User: The target is a cytochrome c domain-containing protein: MRQLLASLAITLGAVGTVHADMQSDADAAAGKEKAQACAACHGPTGVGIGPIFPNLAGQHAPYLARQIIDIRDGDRAVPQMVGQLDDYTDQDAWNVAAWFASQEPVVGQADPDQQLLERGKELYRAGDLAKGVPACSACHSPNGGGIGSAGYPALSGQHAEYIVTSLQAFAAGDRSNDLNGMMSDIASRMSDEDMEAVGNYVQGLH

The starting nanobody, numbered sequentially along its chain, is: EVQLVESGGGVVQPGGSLRLSCVASRITISREFMAWYRQTPGNQRDWLATINDEGSTYYADSVKGRFTVSRDNAKNTVYLQMNSLRPEDTALYYCRDPLKNYWGQGTLVTVSS

Predicted structure:
Amino acid sequence: MRQLLASLAITLGAVGTVHADMQSDADAAAGKEKAQACAACHGPTGVGIGPIFPNLAGQHAPYLARQIIDIRDGDRAVPQMVGQLDDYTDQDAWNVAAWFASQEPVVGQADPDQQLLERGKELYRAGDLAKGVPACSACHSPNGGGIGSAGYPALSGQHAEYIVTSLQAFAAGDRSNDLNGMMSDIASRMSDEDMEAVGNYVQGLH
Amino acid sequence: EVQLVESGGGVVQPGGSLRLSCVASRITISREFMAWYRQTPGNQRDWLATINDEGSTYYADSVKGRFTVSRDNAKNTVYLQMNSLRPEDTALYYCRDPLKNYWGQGTLVTVSS
Repeated sequence: MRQLLASLAITLGAVGTVHADMQSDADAAAGKEKAQACAACHGPTGVGIGPIFPNLAGQHAPYLARQIIDIRDGDRAVPQMVGQLDDYTDQDAWNVAAWFASQEPVVGQADPDQQLLERGKELYRAGDLAKGVPACSACHSPNGGGIGSAGYPALSGQHAEYIVTSLQAFAAGDRSNDLNGMMSDIASRMSDEDMEAVGNYVQGLH
Repeated sequence: EVQLVESGGGVVQPGGSLRLSCVASRITISREFMAWYRQTPGNQRDWLATINDEGSTYYADSVKGRFTVSRDNAKNTVYLQMNSLRPEDTALYYCRDPLKNYWGQGTLVTVSS
């Protein structure tokens, strides 16, 4: 009994000191300093300086950290970012993600074209049963805020051009870092017109 | 092959001014995003300023109000006007096309007390 109690105390002590949650350890101030170079494209607070550079401000830290790591490791090809992340540790990625996640989200505006807006709203809220496209809101939420703990990015206020380009990359297999091929399968069922409509809708979503 | 060539670096006293130039060849900068960075030994490259494809400008807090980025499309050249220079501005200065990920070779600025 005393040897079992001593063994249990050692294992309880080891369990009590084991902590591997990089998100809870993230240091946003260190992330801000490490991310200084990102501002050339993503702006000083994560507001993209052009429609091809995604907004990062207010995006969920788990999504951002995963994208930084995937781009660093070559699992997501982004030619503009080659060499930028080579020296990043995994903790650096989480620190940078925490910094951008803490920034004020962008409020965008959609093109007011009625047919484009109505098609985008239909796709986002209900999908397209005939094409097998599920409702985008089932994962990205009704207001486009995403689900941070699930790794589903916020889409509200994102540049429509970035959304279209991303969906096209998923459909073509040029981007394949999605969990279980989920976005690749969905995007492959969408027409270019569908992608434009939903990209426009989410740019104005809030 | 695309080349970005910086010039205009040199030695200047504190409080002085310099204008750096970045001449692009085999790429037309009027449709590009262009950025300035600097680097001291042993440190990462620090972003300073960007001019976007529409002419809007963005600045790091450390240089805002002292540095100005501009573009002359006829000369295919981007400028960094640096005013009120301080010893901590001593660095190797680079221009970059962040969309295409092209870098210049750098021009040295020394601000000596």

Reply: Every structure and every effect on binding here is a computed prediction, not a measurement.

User: Should I expect Y58F with P98F to boost binding?

Reply: No, expect a decline. In the starting binder, Y58 in CDR2 rests against the target's I49, and P98 in CDR3 against its C41. The variant cannot be placed reliably on the target, so its contacts are unknown. With both edits made together, neither can be singled out.

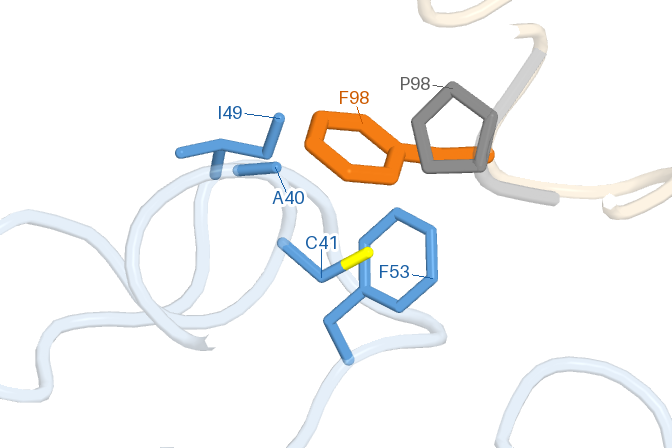
P98F overlaid on the starting pose near A40, C41, I49 and F53, with the old side chain gray, the new one orange and target residues blue. Dashes in these pictures mark polar contacts in a single prediction; the text counts only contacts that most of the models share.

User: Tell me whether R96Y affects how the binder binds the target.

Reply: It seems to: predicted binding weakens. R96 in CDR3 hydrogen-bonds to the backbone of the target's Q80, and with tyrosine no dependable binding arrangement emerges. A rigid aromatic ring may be a poor substitute for a long, flexible, positively charged side chain here.

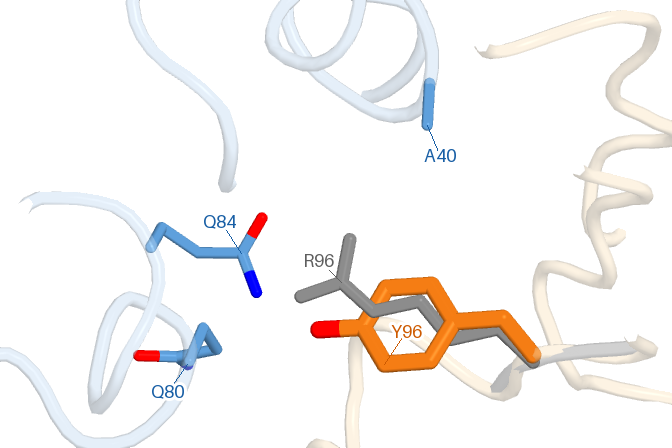
R96Y overlaid on the starting pose near target A40, Q80 and Q84.

User: What happens to affinity when Y59W and P98L are introduced?

Reply: Predicted affinity rises, and this variant becomes the parent, the design that edits now build on. Where proline touches the target's C41, leucine covers A40 as well, plausibly filling more of a nonpolar patch. The gain comes even though the binder's framework Y37 loses its hold on target A37 and A40. Position 59 in CDR2 makes no lasting contact with either side chain, so leucine is the likelier contributor, though the pair leaves that unproven.

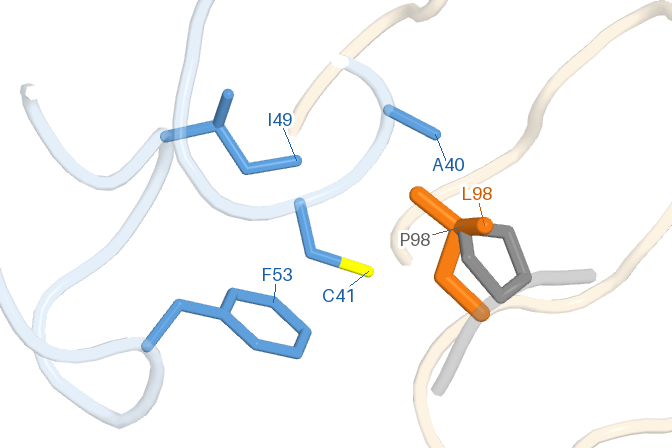
P98L beside target A40, C41, I49 and F53.

User: Should the F33R variant be considered a downgrade from the parent?

Reply: Yes, a large predicted downgrade. F33 in CDR1 lies against the target's I49, G50 and F53, a hydrophobic stretch of loop. With arginine, the complex becomes uncertain. A charge is probably hard to accommodate on a surface that suits a nonpolar ring.

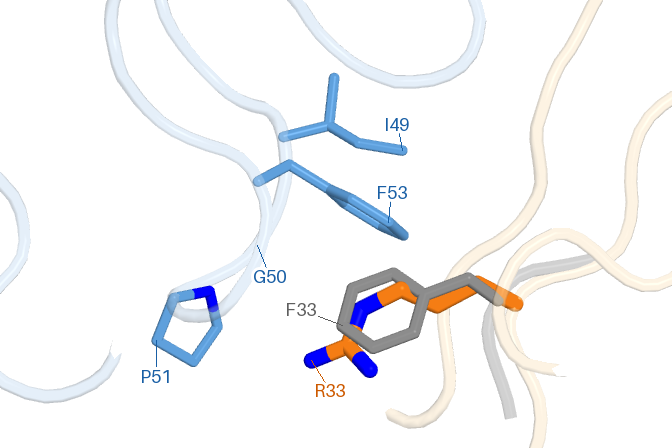
F33R beside target I49, G50, P51 and F53.

User: Is N52T likely to boost binding?

Reply: Yes, a boost is likely, and N52T is carried forward. N52 in CDR2 hydrogen-bonds to the backbone of the target's I49, whereas threonine has no consistent partner. Elsewhere, the binder's Y37 settles back against target A37 and A40, and its Q44 gains a hydrogen bond to the backbone of target E33. Giving up the local bond may let the framework sit better.

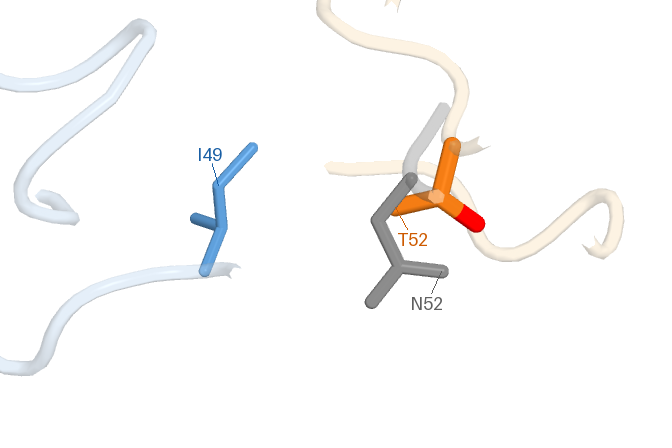
N52T near target I49.

User: Tell me whether T50W with N101Y affects binding.

Reply: It seems to: predicted binding weakens sharply. In the parent, T50 in CDR2 hydrogen-bonds to the target's A40 backbone and touches I49. N101 in CDR3 bonds to the backbone of target P79 and V82 while leaning on Q80. The variant has no trustworthy placement. Bulky rings may crowd sites where small polar side chains reach the backbone, but either edit could be responsible.

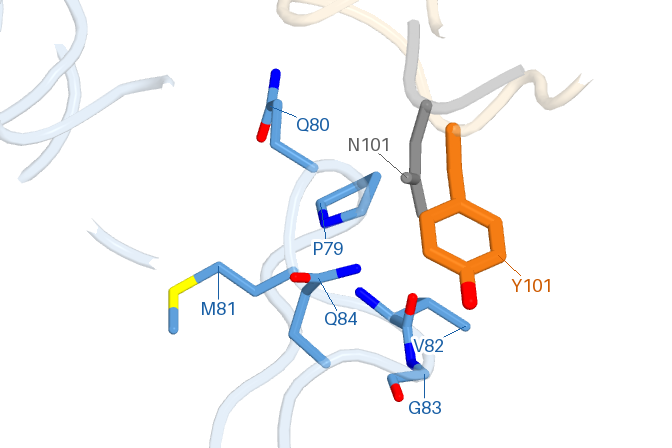
N101Y overlaid on the parent's pose beside target P79 through Q84.

User: What happens to affinity with F33P?

Reply: Predicted affinity falls. Proline keeps the contact with the target's F53 but loses I49 and G50. Taken with the arginine result, this suggests that position 33 needs a side chain both nonpolar and large enough to span the patch.

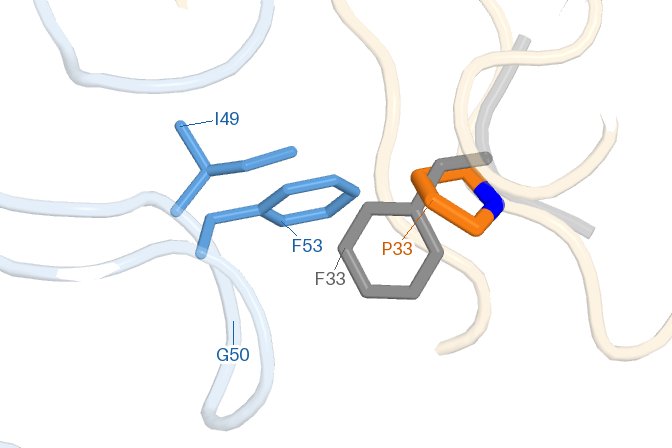
F33P beside target I49, G50 and F53.

User: Is the L99E variant a downgrade from the parent?

Reply: Yes, it is predicted to be. L99 in CDR3 nestles against the target's I52 and F53, and its backbone hydrogen-bonds to Q80. Glutamate preserves that bond and the I52 contact but loses F53. Its charged tip is probably a poor match for these hydrophobic neighbors.

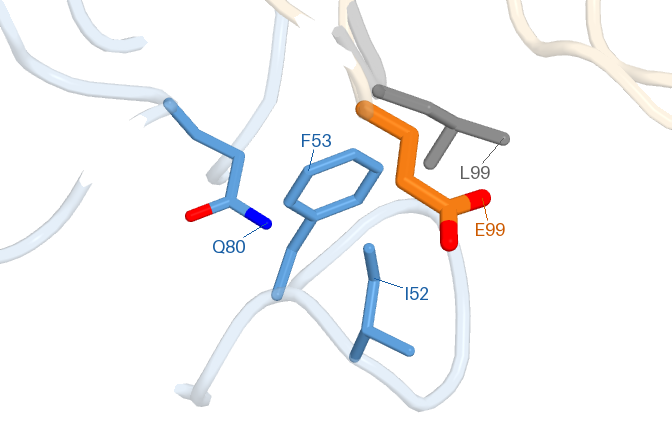
L99E beside target I52, F53 and Q80.

User: Should I expect L98F to boost binding?

Reply: No, expect a steep decline. The parent's L98 fits against the target's A40 and C41, while phenylalanine leaves the binder without a convincing placement. The earlier variant carrying F98 has the same problem, and here the edit stands alone. The ring is probably too bulky or too rigid for this site.

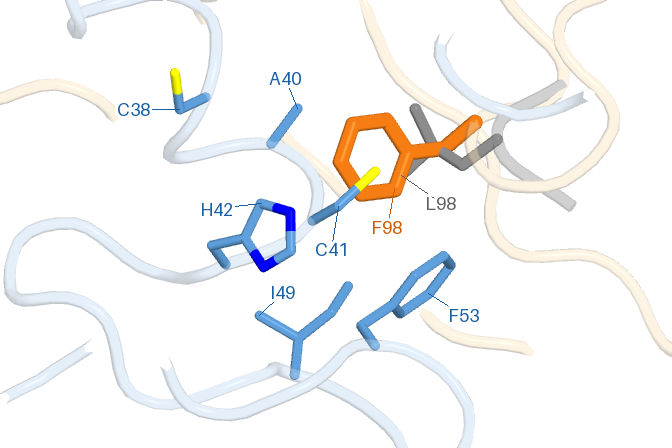
L98F overlaid on the parent's pose near target C38, A40, C41, H42, I49 and F53.

User: Tell me whether T28D with E54R affects binding.

Reply: It seems to: predicted binding weakens greatly. Neither position 28 in CDR1 nor position 54 in CDR2 holds a contact with the target, before or after. Yet the binder's Q44 loses its hydrogen bond to the target's E33 backbone, and the W47 backbone loses its bond to target Q36. Both edits alter charge, but the contacts don't explain why the effect reaches the framework.

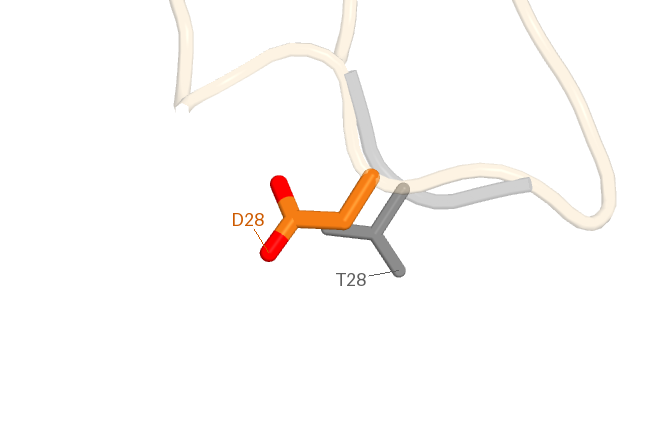
T28D, with no target residue near enough to draw.

User: What happens to affinity when R96K is introduced?

Reply: Predicted affinity holds steady, and the parent keeps R96. Lysine gives up the hydrogen bond to the target's Q80 backbone and only grazes Q84. The binder's N101 gains a bond to that Q84, while its Q44 loses the one to target E33. Since lysine is tolerated and tyrosine is not, flexibility or positive charge may matter more than arginine's particular bond.

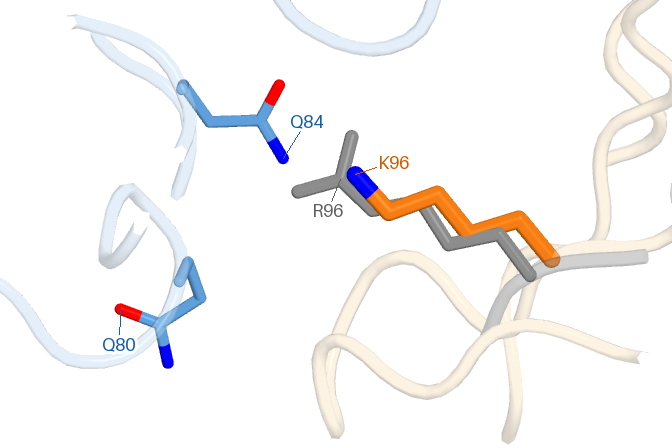
R96K beside target Q80 and Q84.

User: Should Y58F with L98A be considered a downgrade?

Reply: Yes, a severe one in the predictions. F58 touches the target's I49 just as tyrosine does. Alanine at 98, however, loses target A40 and only skims C41 and Q80, and the binder's L99 loses its backbone bond to Q80. That points toward alanine leaving the site underfilled, although a contribution from Y58F cannot be excluded.

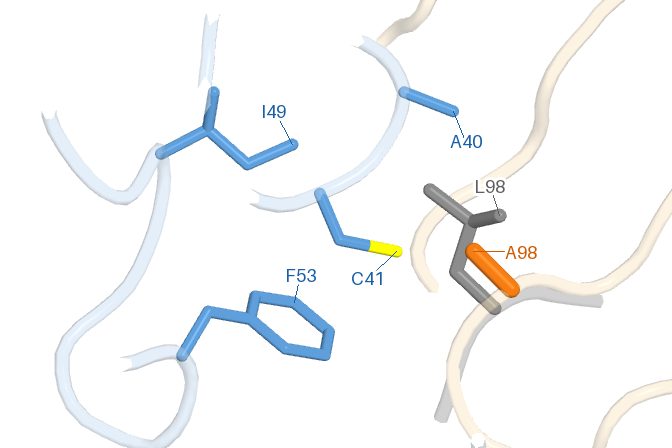
L98A beside target A40, C41, I49 and F53.

User: Should I expect Y58I to boost binding?

Reply: Yes, a boost is likely, and this variant becomes the parent. Isoleucine meets the target's I49, as tyrosine does, so the contacts alone don't account for the gain. A compact, branched hydrophobic side chain may simply fit that neighbor more closely.

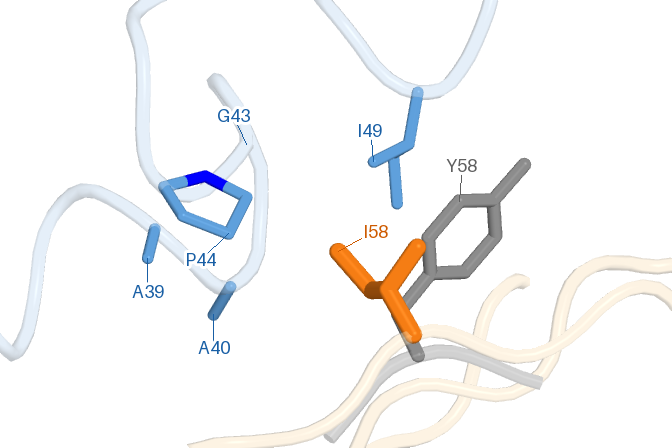
Y58I among target A39, A40, G43, P44 and I49.

User: Tell me whether T28D alone affects binding.

Reply: It doesn't appear to in the predictions, so the parent stands. Position 28 still has no regular contact with the target, though the binder's W47 picks up one with target P44. This suggests that the earlier loss with T28D and E54R comes from E54R or the combination, bearing in mind that the parent now also carries I58.

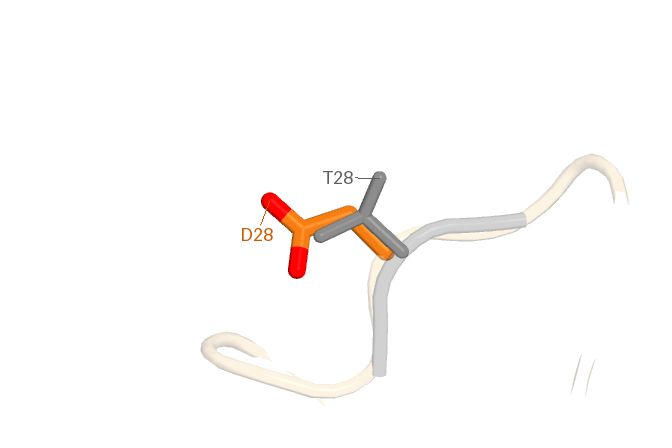
T28D, with no target residue within drawing range.

User: What happens to affinity with L99I?

Reply: Predicted affinity falls. Isoleucine retains the contacts with the target's I52 and F53 and the backbone bond to Q80, but the binder's W47 loses its backbone bond to target Q36. The local contacts don't explain the drop. Branching closer to the backbone might shift how the binder sits.

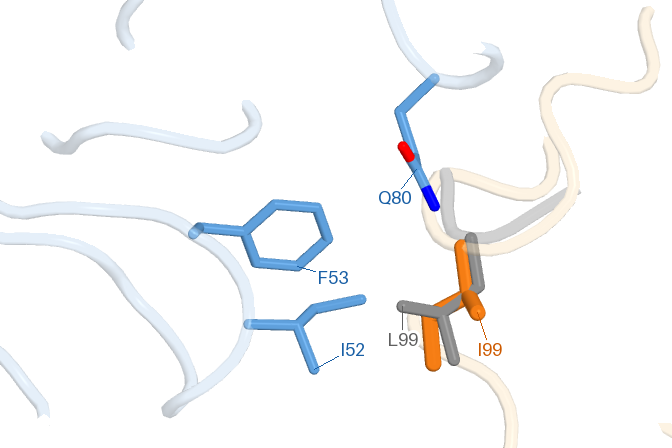
L99I beside target I52, F53 and Q80.

User: Is the L99V variant a downgrade from the parent?

Reply: Yes, a predicted downgrade. The shorter valine keeps the target's I52 and the backbone bond to Q80 but no longer reaches F53. With glutamate and isoleucine also faring worse, position 99 seems to need leucine's shape as well as its length and nonpolar character.

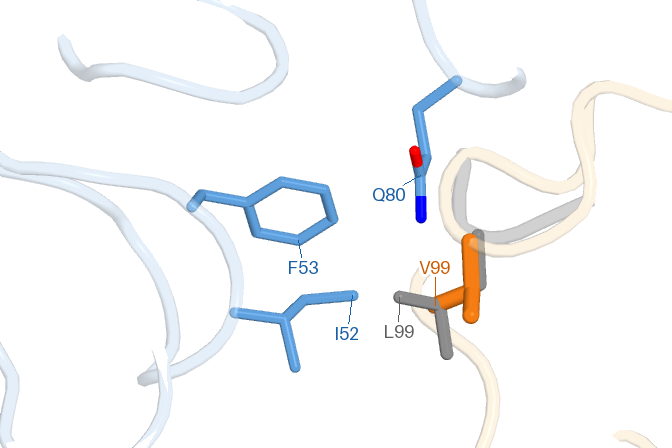
L99V beside target I52, F53 and Q80.

User: Which design comes out best overall?

Reply: The one carrying N52T, Y58I, Y59W and P98L. It is predicted to bind far better than the starting nanobody, with a confidently modelled interface.

Its sequence is: EVQLVESGGGVVQPGGSLRLSCVASRITISREFMAWYRQTPGNQRDWLATITDEGSTIWADSVKGRFTVSRDNAKNTVYLQMNSLRPEDTALYYCRDLLKNYWGQGTLVTVSS

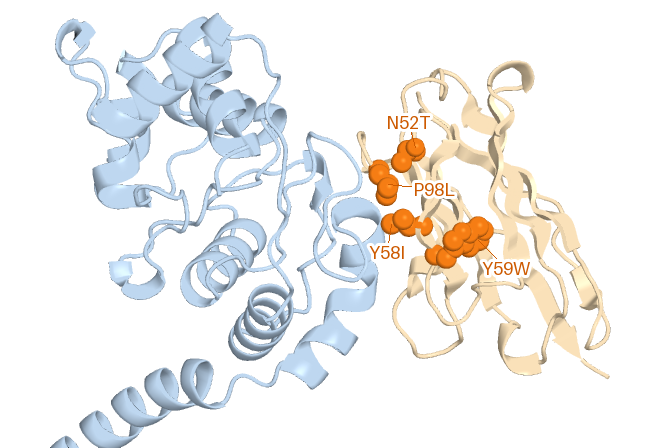
The final complex, with the target pale blue, the binder pale orange and the side chains that differ from the start as orange spheres.

User: What does this target want from a binder?

Reply: The predictions favor well-fitted nonpolar side chains over the target's I49, I52 and F53 loop and its helical A40 and C41. On the binder, that means a large hydrophobic residue such as F33 across I49, G50 and F53, and isoleucine at 58 against I49. Leucine is preferred at 98, on A40 and C41, and at 99, on I52 and F53.

Around that core, the modelled interface uses hydrogen bonds to the target's backbone: binder T50 to A40, N101 to P79 and V82, and R96 to Q80, although lysine serves about as well at 96. The framework takes part too, with Y37 against target A40, W47 against A39 and A40 and bonded to Q36, and Q44 bonded to D87 in the final design. At binder position 52, threonine is favored over asparagine despite making no lasting contact.

The predictions argue against arginine or proline at 33, tyrosine at 96, phenylalanine at 98, and glutamate, isoleucine or valine at 99. They also disfavor L98A, E54R, T50W and N101Y, though each of those is seen only alongside another edit.